# A helical minibinder against a carboxymuconolactone decarboxylase-like protein

Let's begin with a tryptophan. It sat at the end of a helix in our target, a bacterial carboxymuconolactone decarboxylase-like domain-containing protein, just ahead of a loop that ran aspartate, arginine, aspartate. A binder arriving here met a broad aromatic ring with charges of both signs beside it.

Here is the target sequence: MASNRIQPIDIDRVSDPRMAEEFARARREGVPRPESHAIRARVPAVFWSFVNTWNDVFRSGSVDVLIKELCRVYVSQAVQCAYCGGQRLNDAASGGVTEAHYKDVVNFERSDLYDERQRAALSLADAITWDRDVDDAFWQRLYAHFSEPELVELGYFIGFTMGQQRFNRLLNIVIEPDQDAAVQPPVGHASGSQHA

And here is the starting minibinder, 82 residues long: SPYQAEYDRLEARLAELKAAIQAAETPDDVRRLLEQYKGTGEQYIDAAHEDGTEDGHQRYTQQTLETHAVAAMARQRIRALS

Modelled complex:
């Protein structure tokens, strides 16, 4: 099977200083990984559209970024994108979201690791990802933990990341060896088929 | 593992039910078979949870994802047949 169905640009040849700084920022934060970022960079309008959404909807807003990080990893397990699931927001552990949380995220309803606000957010990620039929109880649970603006933000982010992750899975993206070898992306703990 | 025989039996039944859902020609048959699939899937998940090992956790997680995938496929088929 061919690797990188779309070839990334050469990051070392980026002449636009704004784009070069964005690659540097993403490296410091751990997400997005440079490989998918460099594929989007083949079309600058696509690259900046992604960057603006990431900054405005993932990194910013009224919903805690760690809840959105949990939803992002849940989606990666559900759509089976090992590349996506191996990414980490570098300082999440200082906020109490650890590898144990990522390992157990598919099991969020049975697991004791999550509080009820986190479970409600993950139920929205589950419903969107699997196109579930939902009822009044589902919405009552969400509104117990989130305002209308927060649900707009969260739902938009889940849809955004799900679409991008399904595309990334099809691209068969290769992570180059020796980059960040001391901090290797964990294999998705719910699935051992990709890198275990 | 004391759970291995149960896993093998339930995996065989889950595979049979998935194939039957894919072959069903009416929405009512798809719905009926999906309910049987979900029930059998719950038995597998419960056994994997009781197992308590890393292997059990991986099995529980994988079957949870598979049950979602089978249910999504069944919903799409019901819509197409209706």

Every structure and outcome here was predicted, and none rests on a binding measurement.

At the start, the binder's third helix made most of the contacts, running from target K103 and D104, past V106 and N107, to W130 and D131. Its second helix met target R110. At each step, a script made a mutation in the best design so far, which I'll call the parent.

## The charged edges of the interface

The first step was R79->E. Benchmarked against the parent, this variant ranked far lower for predicted binding. Binder R79, near the end of the third helix, had formed a salt bridge with target D131. With glutamate there, the binder could not be placed reliably. A plausible reason was that an acid now faced an acidic loop, turning attraction into repulsion.

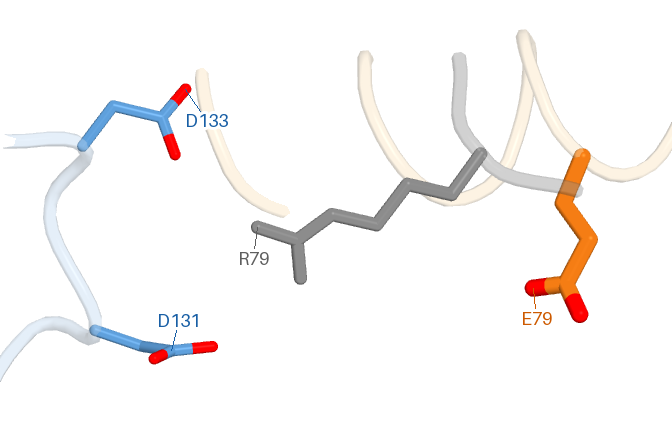
R79->E is shown near target D131 and D133, with the old side chain gray, the new one orange and the target's residues blue. Here and below, any dashes link polar atoms that lie close in one sampled model; the discussion ignores those that don't recur across predictions.

E54->P, applied at the other end of that helix, yielded a looser binder in the prediction. The glutamate had paired with target K103, whereas proline found no lasting partner. Proline also lacks a backbone amide hydrogen, so the cost may have included some helix stability along with the charge pair.

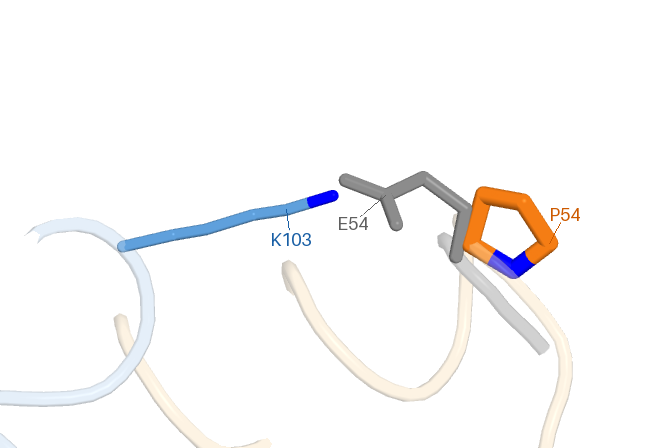
E54->P is shown beside target K103.

For the binder carrying D46->Q, the modelled association was strongly disfavored relative to the parent. D46, on the binder's second helix, had made a salt bridge with target R110. Glutamine was longer and uncharged, but the variant gave no trustworthy arrangement from which to judge what had mattered.

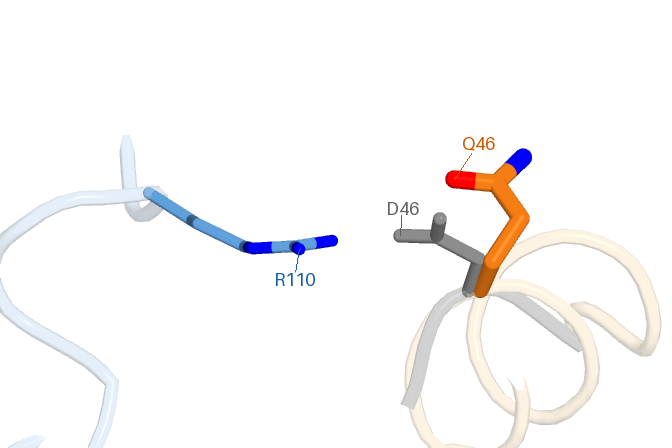
D46->Q is shown near target R110, with the variant laid onto the parent's pose.

Next came D46->Y, which ranked far below the parent for computed binding. A bulky aromatic ring replaced the small acid that had paired with target R110, and again the binder's placement was uncertain. Both replacements had added size and removed charge, so they could not separate those effects.

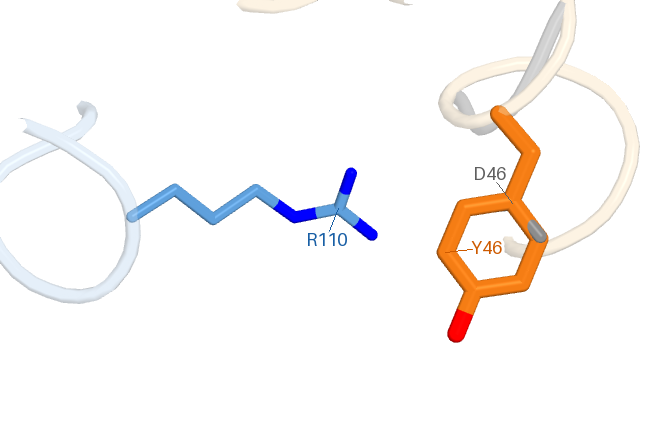
D46->Y is overlaid on the parent's pose beside target R110.

R79->Q yielded a binder predicted to hold the target more loosely. The salt bridge to target D131 disappeared, and glutamine made no persistent contact in its place. Notice that this cost less than glutamate had, which suggested that the acidic loop preferred a positive neighbor, then a neutral one, and a negative one least.

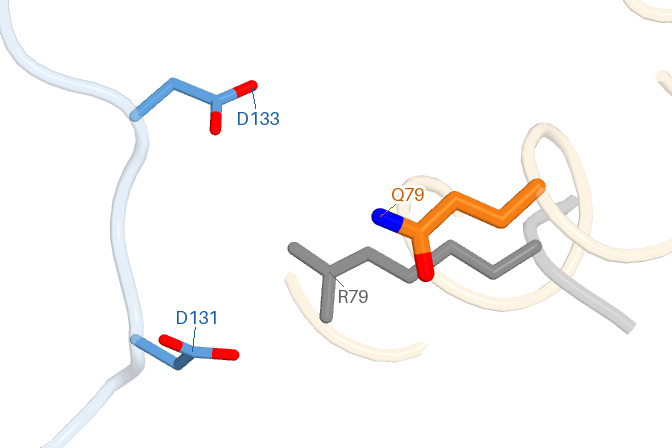
R79->Q is shown with target D131 and D133.

## The third helix and its neighbor

With Y60->P, the predicted association was disfavored relative to the parent. The tyrosine had rested against target N107, which proline only grazed. The bridge from binder E54 to target K103 vanished too. Proline within a helix tends to bend it, which could explain an effect nearly two turns away.

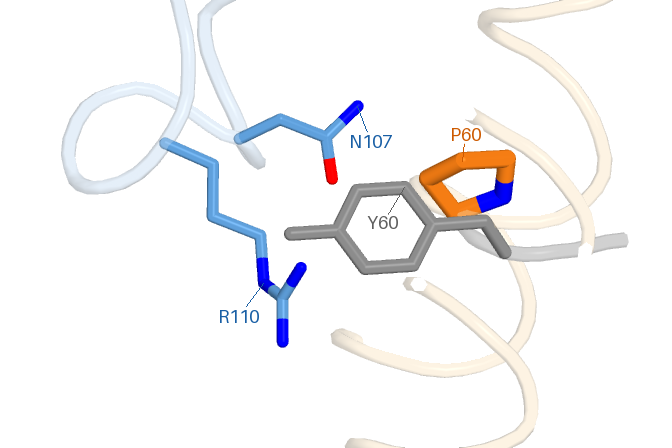
Y60->P is shown with target N107 and R110.

Set against the parent, the A72->L variant ranked higher for predicted binding. Alanine, on the third helix, had just brushed target W130, and leucine lightly touched both W130 and D131. The larger nonpolar side chain may have covered a little more of the ring, though such faint contacts offered only a partial explanation. This variant became the parent.

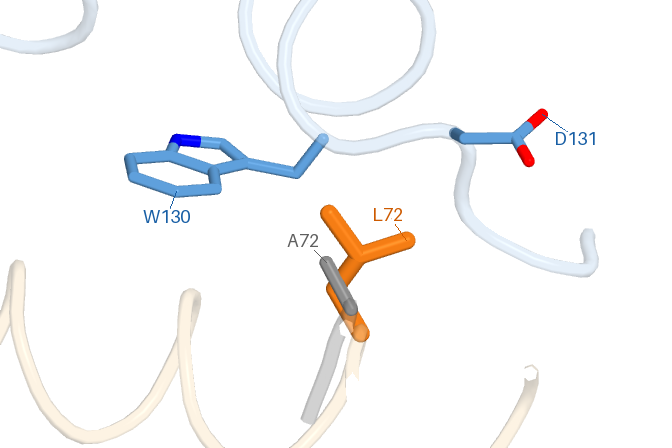
A72->L is shown beside target W130 and D131.

D46->A, applied to that new parent, yielded a binder of about equal predicted strength. Alanine gave up the salt bridge to target R110 and put nothing steady in its place. So the bridge appeared dispensable, and glutamine and tyrosine may have suffered from their bulk, although they had been tried in a different parent. D46 stayed.

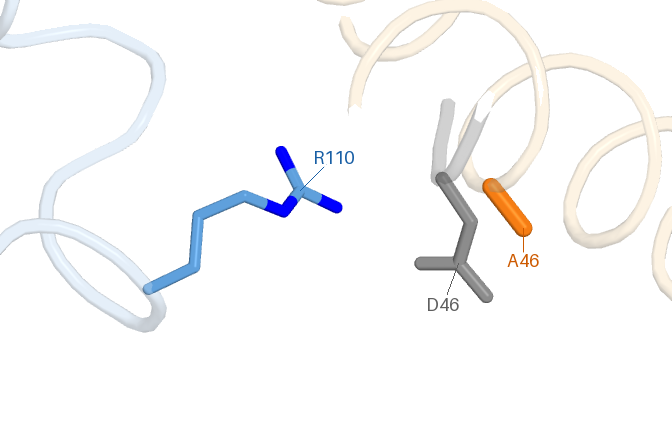
D46->A is shown next to target R110.

For the binder carrying E54->W, the computed association was less favorable than the parent's. The pairing with target K103 was lost, and tryptophan, for all its surface, settled against nothing on the target. Two very different replacements had now fallen short here, pointing to the missing negative charge as a shared cause.

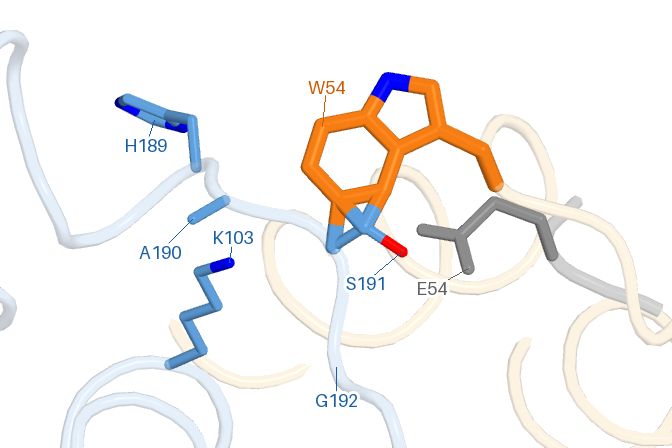
E54->W is shown with target K103 and the target stretch from H189 to G192.

## The target's two loops

The R75->V variant ranked far lower than the parent for predicted binding. From the third helix, arginine had reached out to hydrogen-bond with the backbone of target W130 and D131. Valine kept no stable contact, and the binder shifted on the target. Short, branched and unable to donate a side-chain hydrogen bond, it presumably could not tether this end.

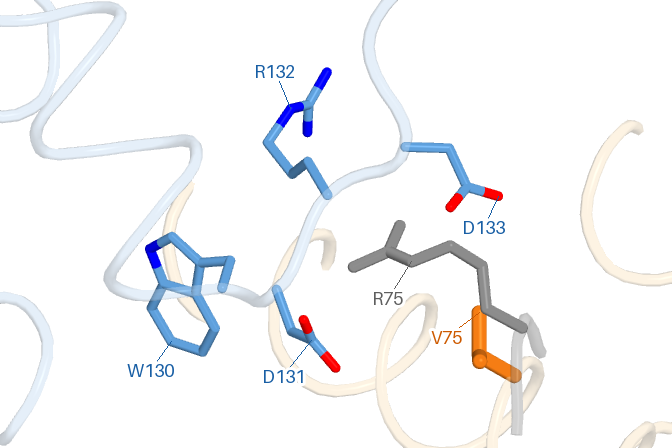
R75->V is shown with target W130, D131, R132 and D133.

L65->G yielded a much looser binder in the model. Leucine, midway along the third helix, had nestled against target V106, and without it no dependable bound arrangement emerged. Glycine offers no side chain to bury and makes helices more flexible, and either effect could have contributed.

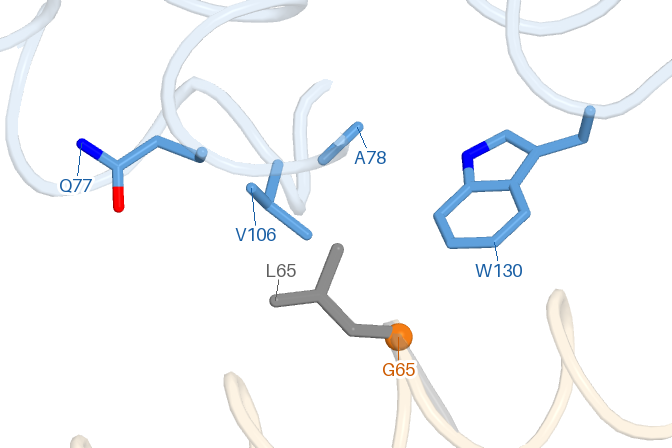
L65->G is laid onto the parent's pose near target Q77, A78, V106 and W130.

For the binder carrying R75->K, the predicted association was on par with the parent. Lysine lost arginine's hydrogen bond to the backbone of target W130, kept the one to D131, and added salt bridges to D131 and D133. Another long, positive side chain apparently served this loop equally well by different means. The parent kept its arginine.

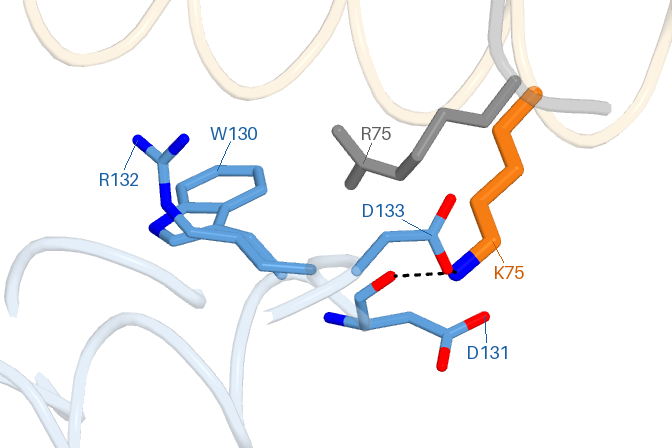
R75->K is shown against the target segment from W130 to D133.

## The middle of the binding face

Compared with the parent, the Y60->M variant ranked higher for computed binding. Methionine lay against target N107, as tyrosine had, and nearby binder H57 gained a hydrogen bond to that same asparagine. Perhaps a flexible side chain that suited a helix, as proline had not, let its neighbors settle more comfortably. M60 was carried forward alongside L72.

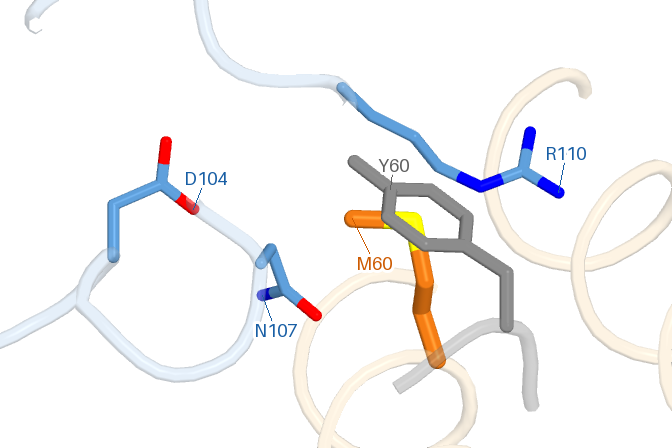
Y60->M is shown with target D104, N107 and R110.

H68->K, applied to this binder, yielded a tighter predicted complex. Histidine had hydrogen-bonded to target D126 and leaned on W130. Lysine lay along both and formed a salt bridge with D126. Its hydrocarbon stem seemed well suited to the ring, and its charged tip to the acid. Although the bond from binder H57 to target N107 disappeared again, this variant became the parent.

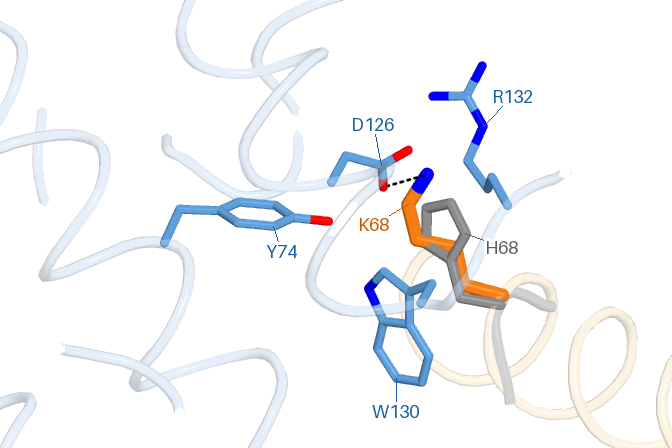
H68->K is shown among target Y74, D126, W130 and R132.

With T64->F, the modelled association was strongly disfavored relative to the parent. Threonine had sat against target V106, while phenylalanine reached target Y74, A78 and W130 as well. But the whole binder moved. Its L65 picked up target Q80, while its I45, H57 and T61 lost their contacts with target R110, D104 and V106, respectively. The ring apparently made room for itself at the expense of the wider fit.

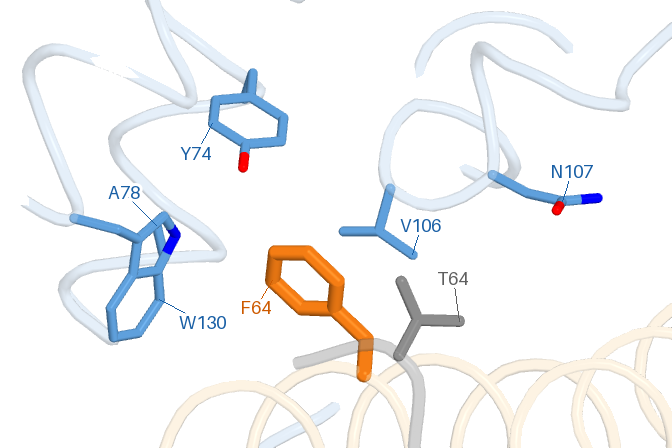
T64->F is shown among target Y74, A78, V106, N107 and W130.

The H57->N variant ranked below the parent for predicted binding. Histidine had pressed against target K103 and hydrogen-bonded to D104. Asparagine sustained neither contact, and binder E54 also lost its bridge to K103. Being polar was seemingly insufficient without the reach and flat surface of the ring.

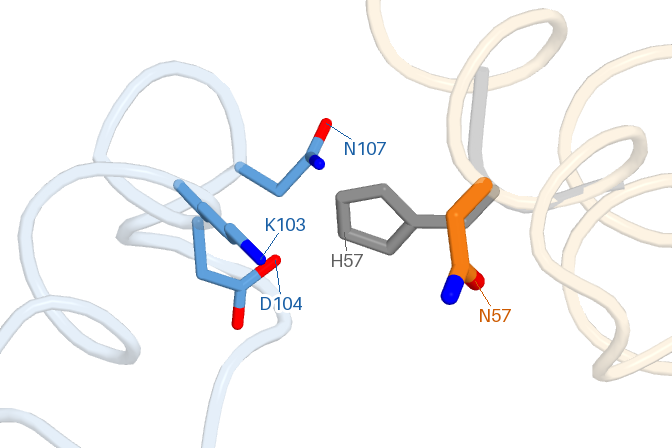
H57->N is shown with target K103, D104 and N107.

## Around the target's tryptophan

R75->E yielded a binder expected to hold more loosely than the parent. The hydrogen bonds to the backbone of target W130 and D131 were gone, and glutamate brought its negative charge close to target D133. Taken with valine and lysine, this supported a preference for a long, positive hydrogen-bond donor.

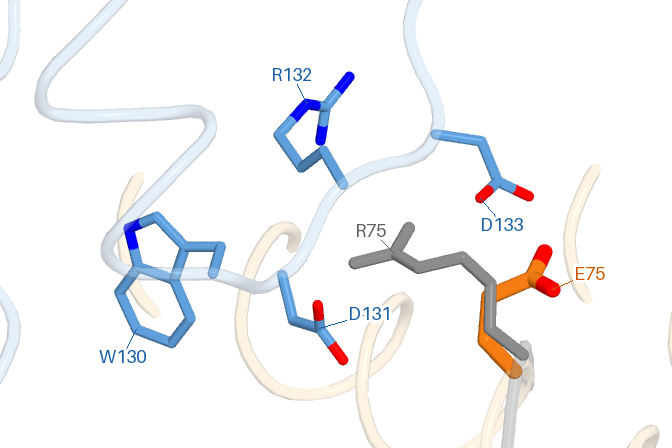
R75->E is shown beside target W130, D131, R132 and D133.

For the binder carrying L72->M, the computed association was on par with the parent. Leucine by now rested against target W130, and methionine did likewise. Binder R75 gained a contact with target R132, to no evident benefit. Either nonpolar side chain seemed adequate for covering the ring, and leucine stayed.

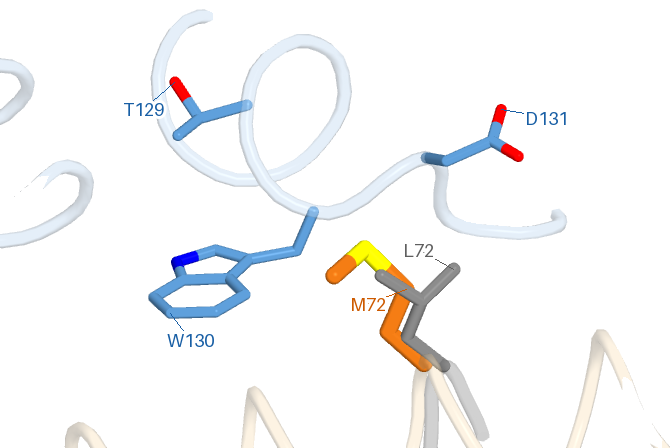
L72->M is shown with target T129, W130 and D131.

## The interface as a whole

The best design of the series carried Y60->M + H68->K + A72->L. It ranked far above the start for predicted binding, and its interface was modelled with confidence.

Here is its sequence: SPYQAEYDRLEARLAELKAAIQAAETPDDVRRLLEQYKGTGEQYIDAAHEDGTEDGHQRMTQQTLETKAVALMARQRIRALS

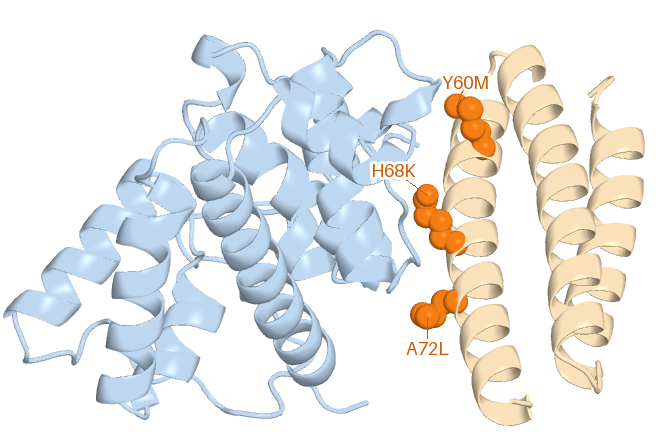
The whole final complex is shown with the target pale blue, the binder pale orange and the side chains of Y60->M + H68->K + A72->L as orange spheres.

So what did this target want? Around its W130, the predictions favored nonpolar cover with positive charge alongside. That meant leucine or methionine at binder position 72, lysine at 68 to pair with target D126, and arginine or lysine at 75 to hold the loop's backbone. Arginine was also preferred at binder position 79 in the starting design, although its salt bridge was not among the final contacts.

In the middle, over target V106 and N107, they favored methionine at binder position 60, compact threonine at 64 and leucine at 65. Toward target K103 and D104, they favored glutamate at binder position 54 and histidine at 57. Facing target R110, binder position 46 accepted a small side chain, either aspartate or alanine. Binder E42, I45, T61 and A69 also contacted the target in the final model, but were never varied.

Finally, the predictions favored avoiding acids opposite the target's aspartate-rich loop, a short nonpolar residue at binder position 75, proline or glycine in the binding helix, and extra bulk at binder positions 46 and 64.